Designing a minibinder against a Lachnospiraceae DUF2513 domain-containing protein

Target sequence: MKLNPDCIRDILLVVEEIPDINHHWRFDKETVPELLPNYSFDEVMYHIRQCQLNEFFFQASCNITGTCYTISDLSPKGHEFLANIRNDSFYNKVKDIGTELGVQSLKDLTQIALSAASLVIKSHFNLP

Starting binder sequence: SAEALALLFENEEQVDAFRQQVVEALREIGRKYGKPKKAQRIIRVAEEAFEEVKAIVRKRNAQ

In silico complex, binder last:
Amino acid sequence: MKLNPDCIRDILLVVEEIPDINHHWRFDKETVPELLPNYSFDEVMYHIRQCQLNEFFFQASCNITGTCYTISDLSPKGHEFLANIRNDSFYNKVKDIGTELGVQSLKDLTQIALSAASLVIKSHFNLP
Amino acid sequence: SAEALALLFENEEQVDAFRQQVVEALREIGRKYGKPKKAQRIIRVAEEAFEEVKAIVRKRNAQ
Repeated sequence: MKLNPDCIRDILLVVEEIPDINHHWRFDKETVPELLPNYSFDEVMYHIRQCQLNEFFFQASCNITGTCYTISDLSPKGHEFLANIRNDSFYNKVKDIGTELGVQSLKDLTQIALSAASLVIKSHFNLP
Repeated sequence: SAEALALLFENEEQVDAFRQQVVEALREIGRKYGKPKKAQRIIRVAEEAFEEVKAIVRKRNAQ
């Protein structure tokens, strides 16, 4: 499935907003439509997996059948990435750079986001 | 803005260290995806931004 940065950002925002001190957060067929209504279940589960593999979660596990993710918190890396893409103007620049360079992985998009503060200063960044 | 970014740095050496990280990351990504000329164009934009940041840090620290 093609990487969708919008889905990544929305997943991280949901995980950040959940005050579950003594409980893990569940993402399954029942909760995903409520939490992330703009995306299909399959798209959300794919992108949760991508976030997990890129170490954006403090603790995350999937059940054996692949139908439920349990997530406890964002990792320090996840918080830092989200802080960099929370602003729409900055986020759009990160996406534009990723598209221009043909980036296909969350690892490389993360590197752009963490590096892109200087690129936002030149708000006239225009790629063909 | 350049002023906002300059607040993250105490001196020009810190700006240069961060600039080098940004440049190296963009160059590696450009090579990986076969876009070295586009990456270099983006790098030039980034380097111009870092020169503005250094000027702000330099002026701030000259007092």

All structures and outcomes described here are model predictions, and none comes from an experiment.

1. What does Ile42Leu do in the binder's helix 3? The modelled interface is essentially unchanged, so the starting design remains the parent, the design on which the next candidate is built. Leucine keeps isoleucine's packing against target Leu101 and Leu119 but loses Leu127, which suggests that this last contact matters little.

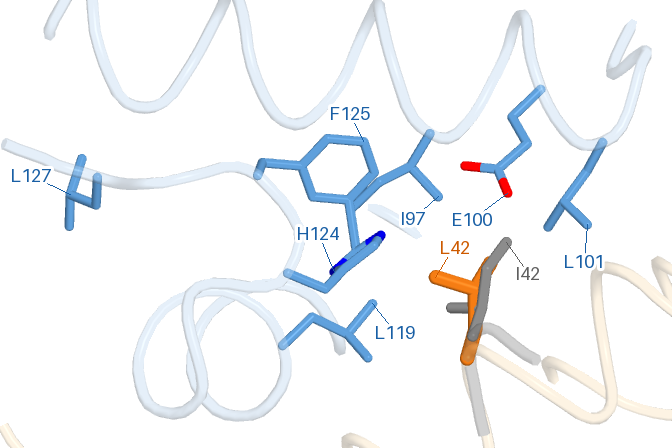
Ile42Leu near target Leu101, Leu119 and Leu127, with the old side chain gray, the new one orange and target residues blue. In every panel, a dashed line is a polar contact in that particular model; the text goes by what most predictions agree on, which may be fewer bonds.

2. What happens with Lys32Ser + Lys35Tyr, in helix 2 and the following loop? The candidate is far less likely to bind, by the model, and is dropped. In the parent, binder Lys32 forms a salt bridge with target Asp108, and Lys35 rests on target Leu101. Losing the charge pair may hurt, but the candidate cannot be placed reliably, and either substitution could be responsible.

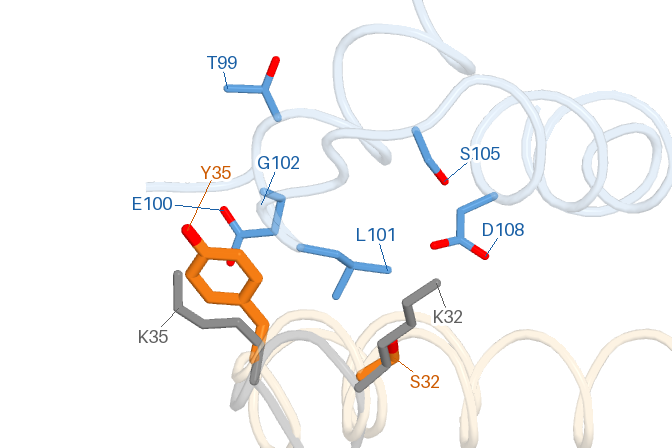
Lys32Ser + Lys35Tyr laid onto the parent's pose, near target Leu101 and Asp108.

3. How does Tyr33Arg fare in helix 2? The modelled interface deteriorates sharply, and the parent stays. Binder Tyr33 lies against target Gly102, Val103, Gln104 and Asp108, hydrogen-bonding to Asp108 and the Gln104 backbone. With arginine, no dependable arrangement emerges. A flexible, charged chain probably fits this target loop less well than a flat ring tipped with a hydroxyl.

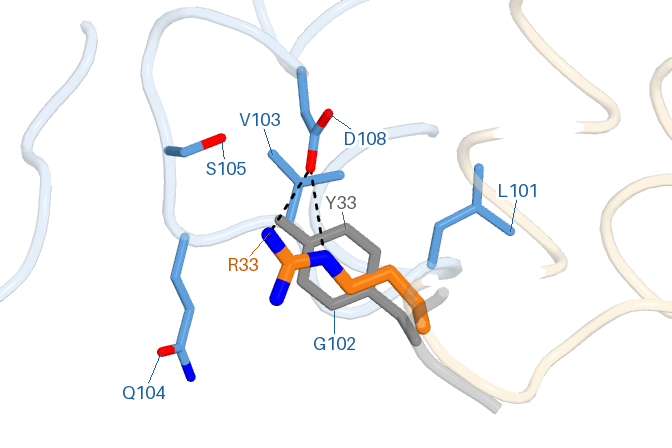
Tyr33Arg beside target Gly102, Val103, Gln104 and Asp108.

4. What comes of Tyr33Lys + Arg41Trp, in helices 2 and 3? By the model, binding becomes much less likely, and neither is kept. The pair removes the tyrosine along with binder Arg41, which hydrogen-bonds to the backbone of target Asn126. The predicted complex is too uncertain to show what the replacements do.

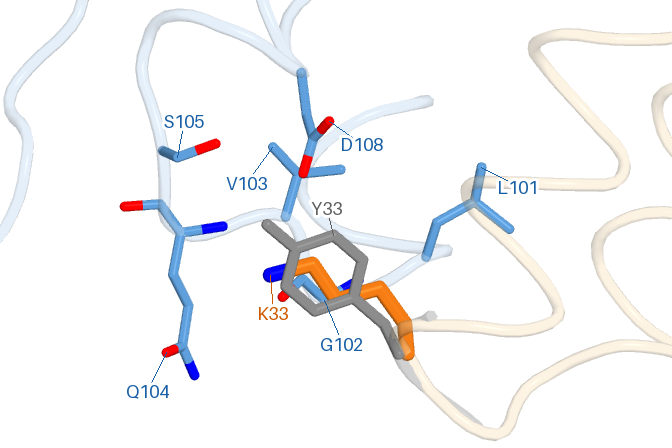
Tyr33Lys laid onto the parent's pose, near target Gln104 and Asp108.

5. What is the effect of Ala2Val + Ala39Met, in helices 1 and 3? The modelled interface deteriorates greatly, leaving the parent in place. Binder Ala2 sits against target Ile121, while Ala39 only grazes target Leu101. Larger side chains might crowd either site, though without a trustworthy placement the cause stays open.

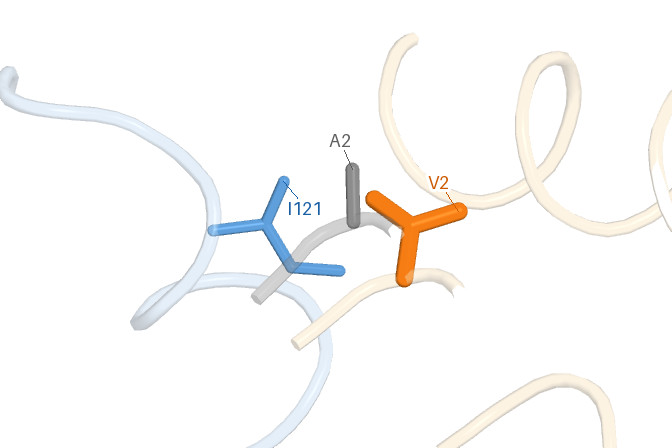
Ala2Val next to target Ile121.

6. How does helix 3 take Ala39Leu + Ala49Asn? This candidate is rejected as far less likely to bind, by the model, and its position on the target is unresolved. Binder Ala49 nestles against target Ser118, Ile121 and Lys122, where a larger, polar asparagine may fit poorly. However, this candidate and the previous one both enlarge binder Ala39 near target Leu101, which could also explain the loss.

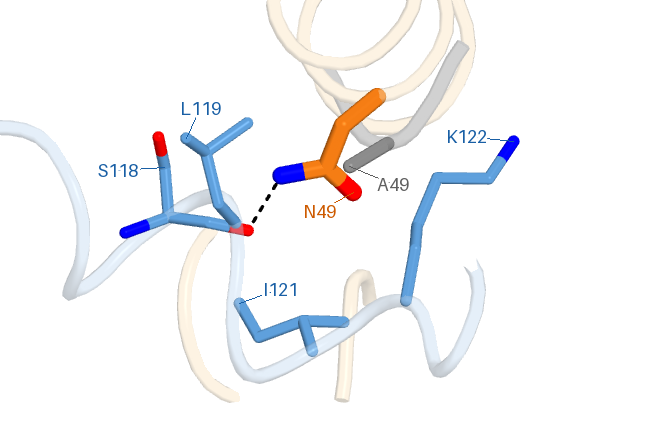
Ala49Asn among target Ser118, Ile121 and Lys122.

7. What does the charge reversal Arg41Glu do in helix 3? Predicted binding holds about level, and the parent is retained. The hydrogen bond to the backbone of target Asn126 disappears and glutamate finds no lasting partner, while binder Lys38 gains packing against target Leu101. That hydrogen bond appears dispensable.

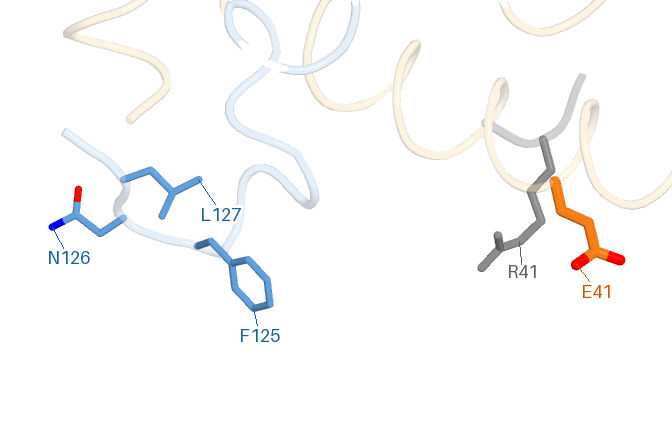
Arg41Glu near target Phe125, Asn126 and Leu127.

8. What about Tyr33Lys alone? The modelled interface deteriorates severely, and tyrosine stays. Lysine might seem a natural partner for target Asp108, yet the model finds no convincing way to seat the binder. Positive charge apparently cannot replace the ring's packing and hydrogen bonds. This substitution alone could account for candidate 4, so Arg41Trp remains unjudged.

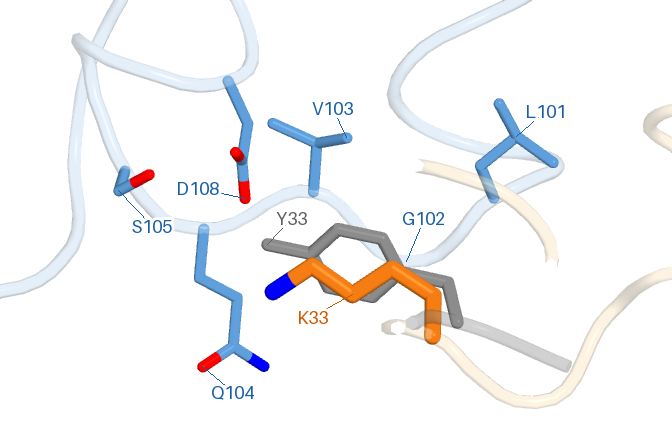
Tyr33Lys beside target Gly102, Val103, Gln104 and Asp108.

9. What comes of Leu5Phe + Phe18Lys, in helices 1 and 2? The modelled interface improves, and this candidate becomes the parent. Binder Phe5 meets the same target residues as leucine did: Ala117, Ser118 and Ile121. Binder position 18 only brushes target Leu114 before and after, and Ala25 loses contact with target Gln111. The broader ring may cover its largely nonpolar patch better, but the contacts do not show which substitution helps.

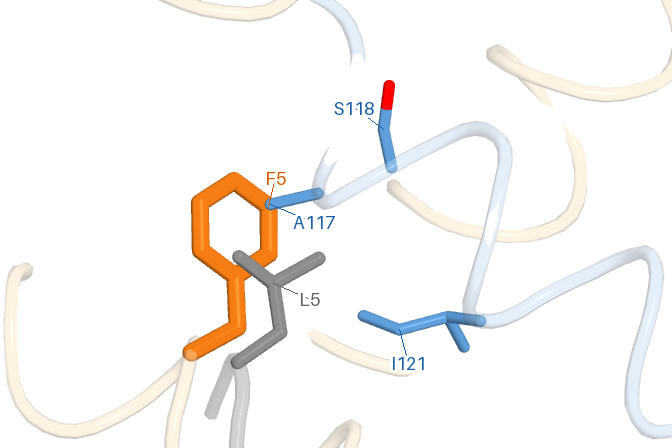
Leu5Phe beside target Ala117, Ser118 and Ile121.

10. How does Phe5Leu + Lys35Asn fare? It is about as likely to bind as the parent, by the model, and is not adopted. Back at binder position 5, leucine touches target Ser118 and Ile121 but misses Ala117. In the binder's loop, Asn35 keeps the packing against target Leu101 and adds a hydrogen bond to its backbone. The effects may cancel, or both may be small.

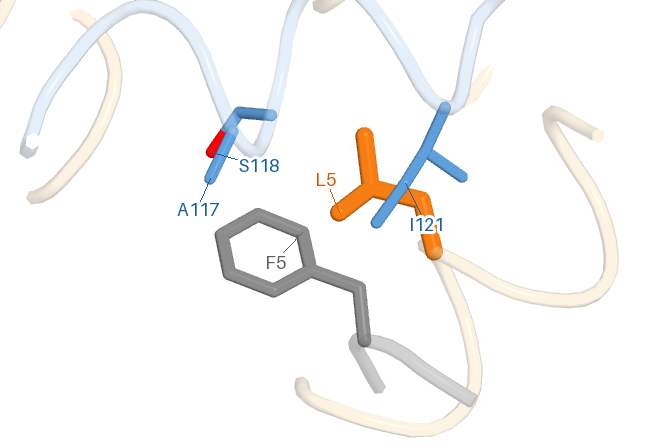
Phe5Leu beside target Ala117, Ser118 and Ile121.

11. What does Ser1Trp do at the binder's N-terminus? By the model, the candidate is less likely to bind, so serine stays. Serine skims target Ile121, whereas tryptophan lies against target Phe125. An added aromatic contact would ordinarily look favorable, and the contacts do not explain the decline.

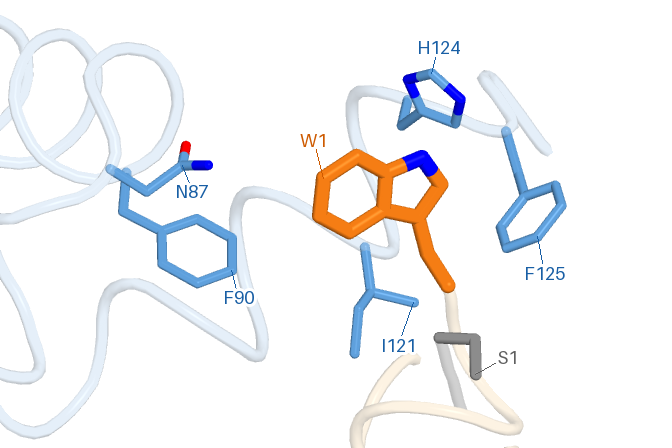
Ser1Trp near target Ile121, His124 and Phe125.

12. What happens with Tyr33Arg + Glu52Asp, in helices 2 and 3? The modelled interface deteriorates, and the parent stands. Binder Arg33 lies along target Leu101, Gly102 and Gln104, hydrogen-bonding to Gln104 and the Gly102 backbone, but lacks tyrosine's hold on Asp108. Binder Asp52 forms a salt bridge with target Lys122, where this parent's glutamate has no stable contact, and binder Lys35 gains a hydrogen bond to the backbone of target Glu100. Given candidate 3, losing tyrosine probably outweighs these gains.

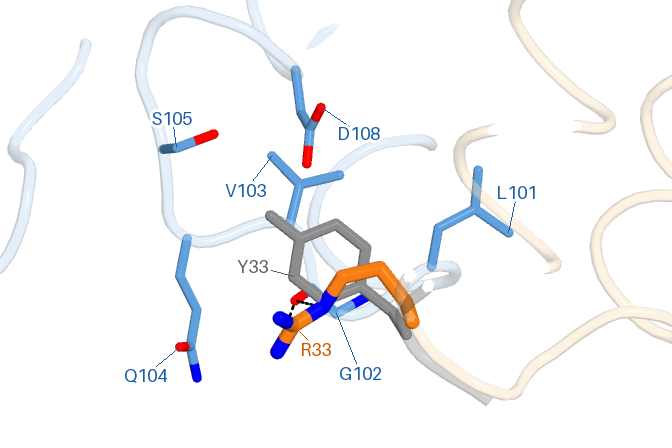
Tyr33Arg among target Leu101, Gly102, Gln104 and Asp108.

13. How does helix 3 take Phe50His? The candidate is more likely to bind, by the model, and takes over as parent. Phenylalanine simply rests on target Ser118, while histidine hydrogen-bonds to it, so a polar ring plausibly suits the serine better. Nearby packing shifts too: binder Val22 gains contact with target Ser118 as binder Ala49 loses it, and binder Glu48 leaves target Lys122.

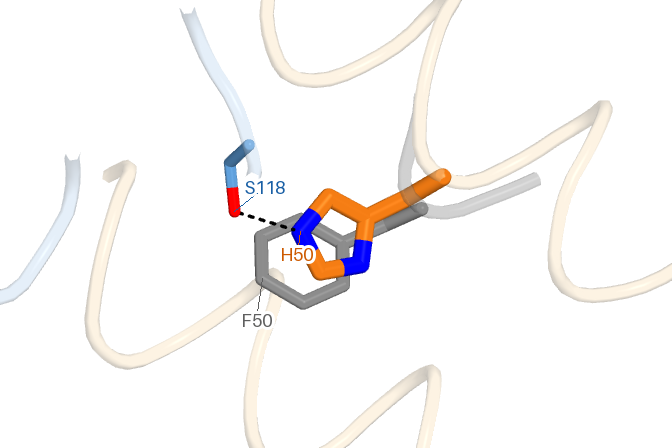
Phe50His next to target Ser118.

14. What is the effect of Lys32Glu + Lys38Arg, in helices 2 and 3? The modelled interface deteriorates, so both lysines remain. Binder position 32 trades its salt bridge with target Asp108 for a close approach of negative charges. Binder Arg38 keeps the packing against target Glu100 and adds a salt bridge, while binder Ala49 replaces Val22 against target Ser118. Repulsion at Asp108 is the likeliest cause, although it is not tested separately.

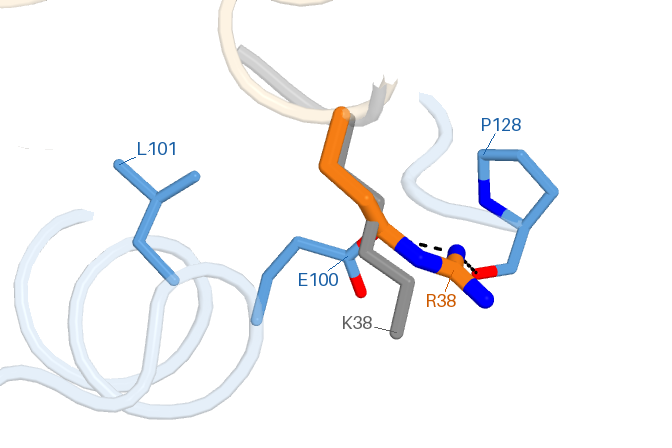
Lys38Arg near target Glu100 and Leu101.

15. What about Tyr33Phe + Ile42Val? Binding becomes far less likely, by the model, and the pair is discarded. Phenylalanine keeps the ring but lacks the hydroxyl for hydrogen bonding near target Gln104 and Asp108. Valine shortens a side chain that reaches target Ile97, Leu101 and Leu119 in this parent. Either loss could matter, and there is no reliable structure to distinguish them.

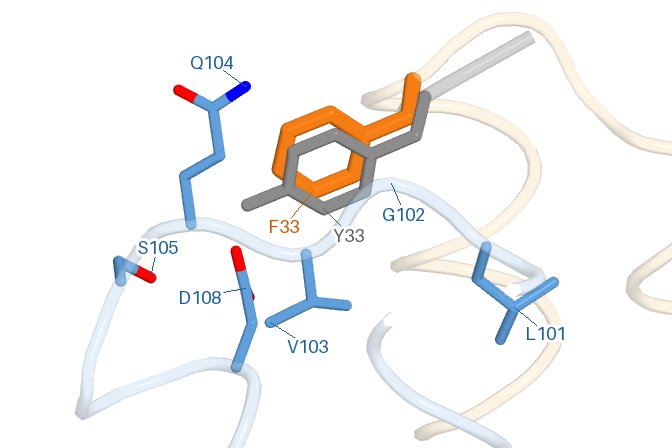
Tyr33Phe beside target Gly102, Val103, Gln104 and Asp108.

16. How does Phe5Trp + His50Thr fare? The parent is kept, as the modelled interface deteriorates. Binder Trp5 meets target Lys122 in place of Ala117, Ser118 and Ile121, perhaps because it is too bulky for that patch. Binder Thr50 loses the hydrogen bond to target Ser118 and finds no steady alternative. Binder Val22 also moves from target Ser118 to Leu119, which binder Ile42 no longer contacts. Both substitutions may contribute.

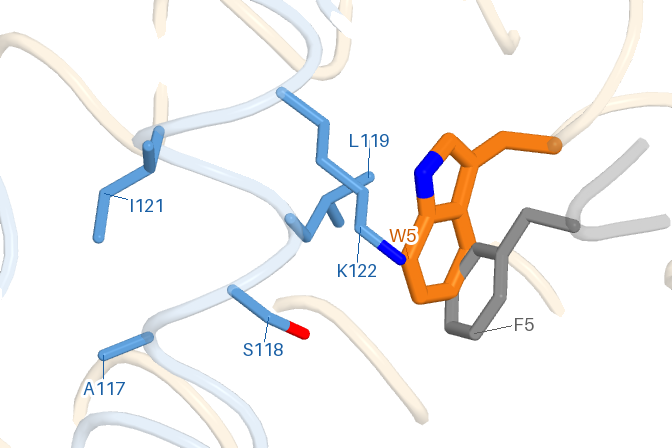
Phe5Trp near target Ala117, Ser118, Ile121 and Lys122.

17. What comes of Ile42Leu + Ala49Gly, both in helix 3? The modelled interface improves, and both are carried forward. Binder Leu42 keeps target Leu101 and Leu119 but gives up Ile97, and Gly49 retains only a trace of alanine's contact with target Ile121. Elsewhere, binder Val45, His50 and Val53 gain packing against target Leu119, Ser118 and Ile121, respectively. Removing a methyl group may let the helix settle more closely. Ile42Leu alone is neutral in the starting design, which points to glycine or the combination, though the parent has since changed.

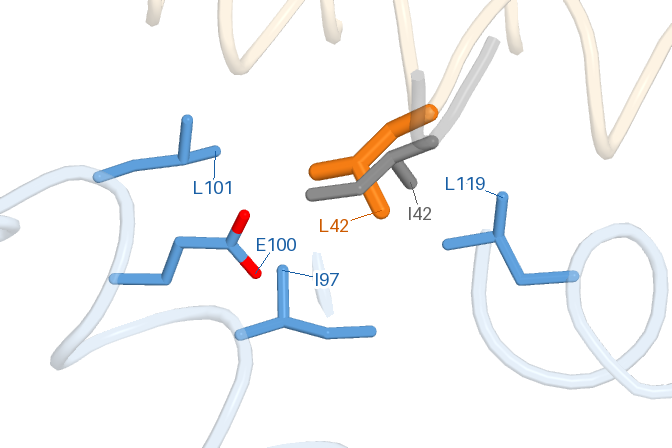
Ile42Leu among target Ile97, Leu101 and Leu119.

The best design is candidate 17, which carries Leu5Phe + Phe18Lys + Ile42Leu + Ala49Gly + Phe50His. By the model, it is far more likely to bind than the starting design, and its interface is predicted with confidence.

Final binder sequence: SAEAFALLFENEEQVDAKRQQVVEALREIGRKYGKPKKAQRLIRVAEEGHEEVKAIVRKRNAQ

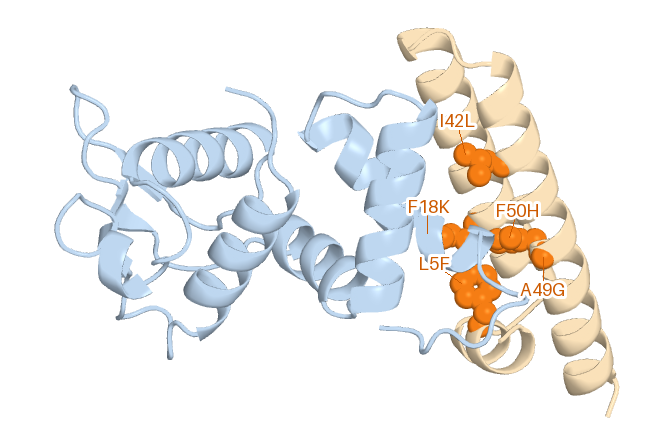
The final complex, with the target pale blue, the binder pale orange and side chains that differ from the start as orange spheres.

What does this target want from a binder? The predictions most clearly favor tyrosine at binder position 33, lying along the target's Gly102 to Gln104 loop and hydrogen-bonding to Asp108 and the Gln104 backbone. Beside it they favor a positive charge, binder Lys32, paired with the same aspartate, although that evidence comes from paired substitutions.

Along the target's helices, they favor aliphatic side chains against Leu101 and Leu119, supplied by binder Leu26, Ile29, Val45 and either leucine or isoleucine at 42. Target Ser118 is best served by a hydrogen-bonding partner, binder His50, and target Ile121 is covered by binder Phe5 and Val53. Phe5, Gly49 and Lys18, which hydrogen-bonds to the backbone of target Leu114 in the final model, all enter the binder through paired substitutions, so their individual worth is uncertain.

The predictions argue against replacing binder Tyr33, even with a positive residue, and against tryptophan at position 1. More tentatively, they disfavor a negative charge at 32, tryptophan at 5, valine at 42, threonine at 50 and larger side chains at 2, 39 and 49.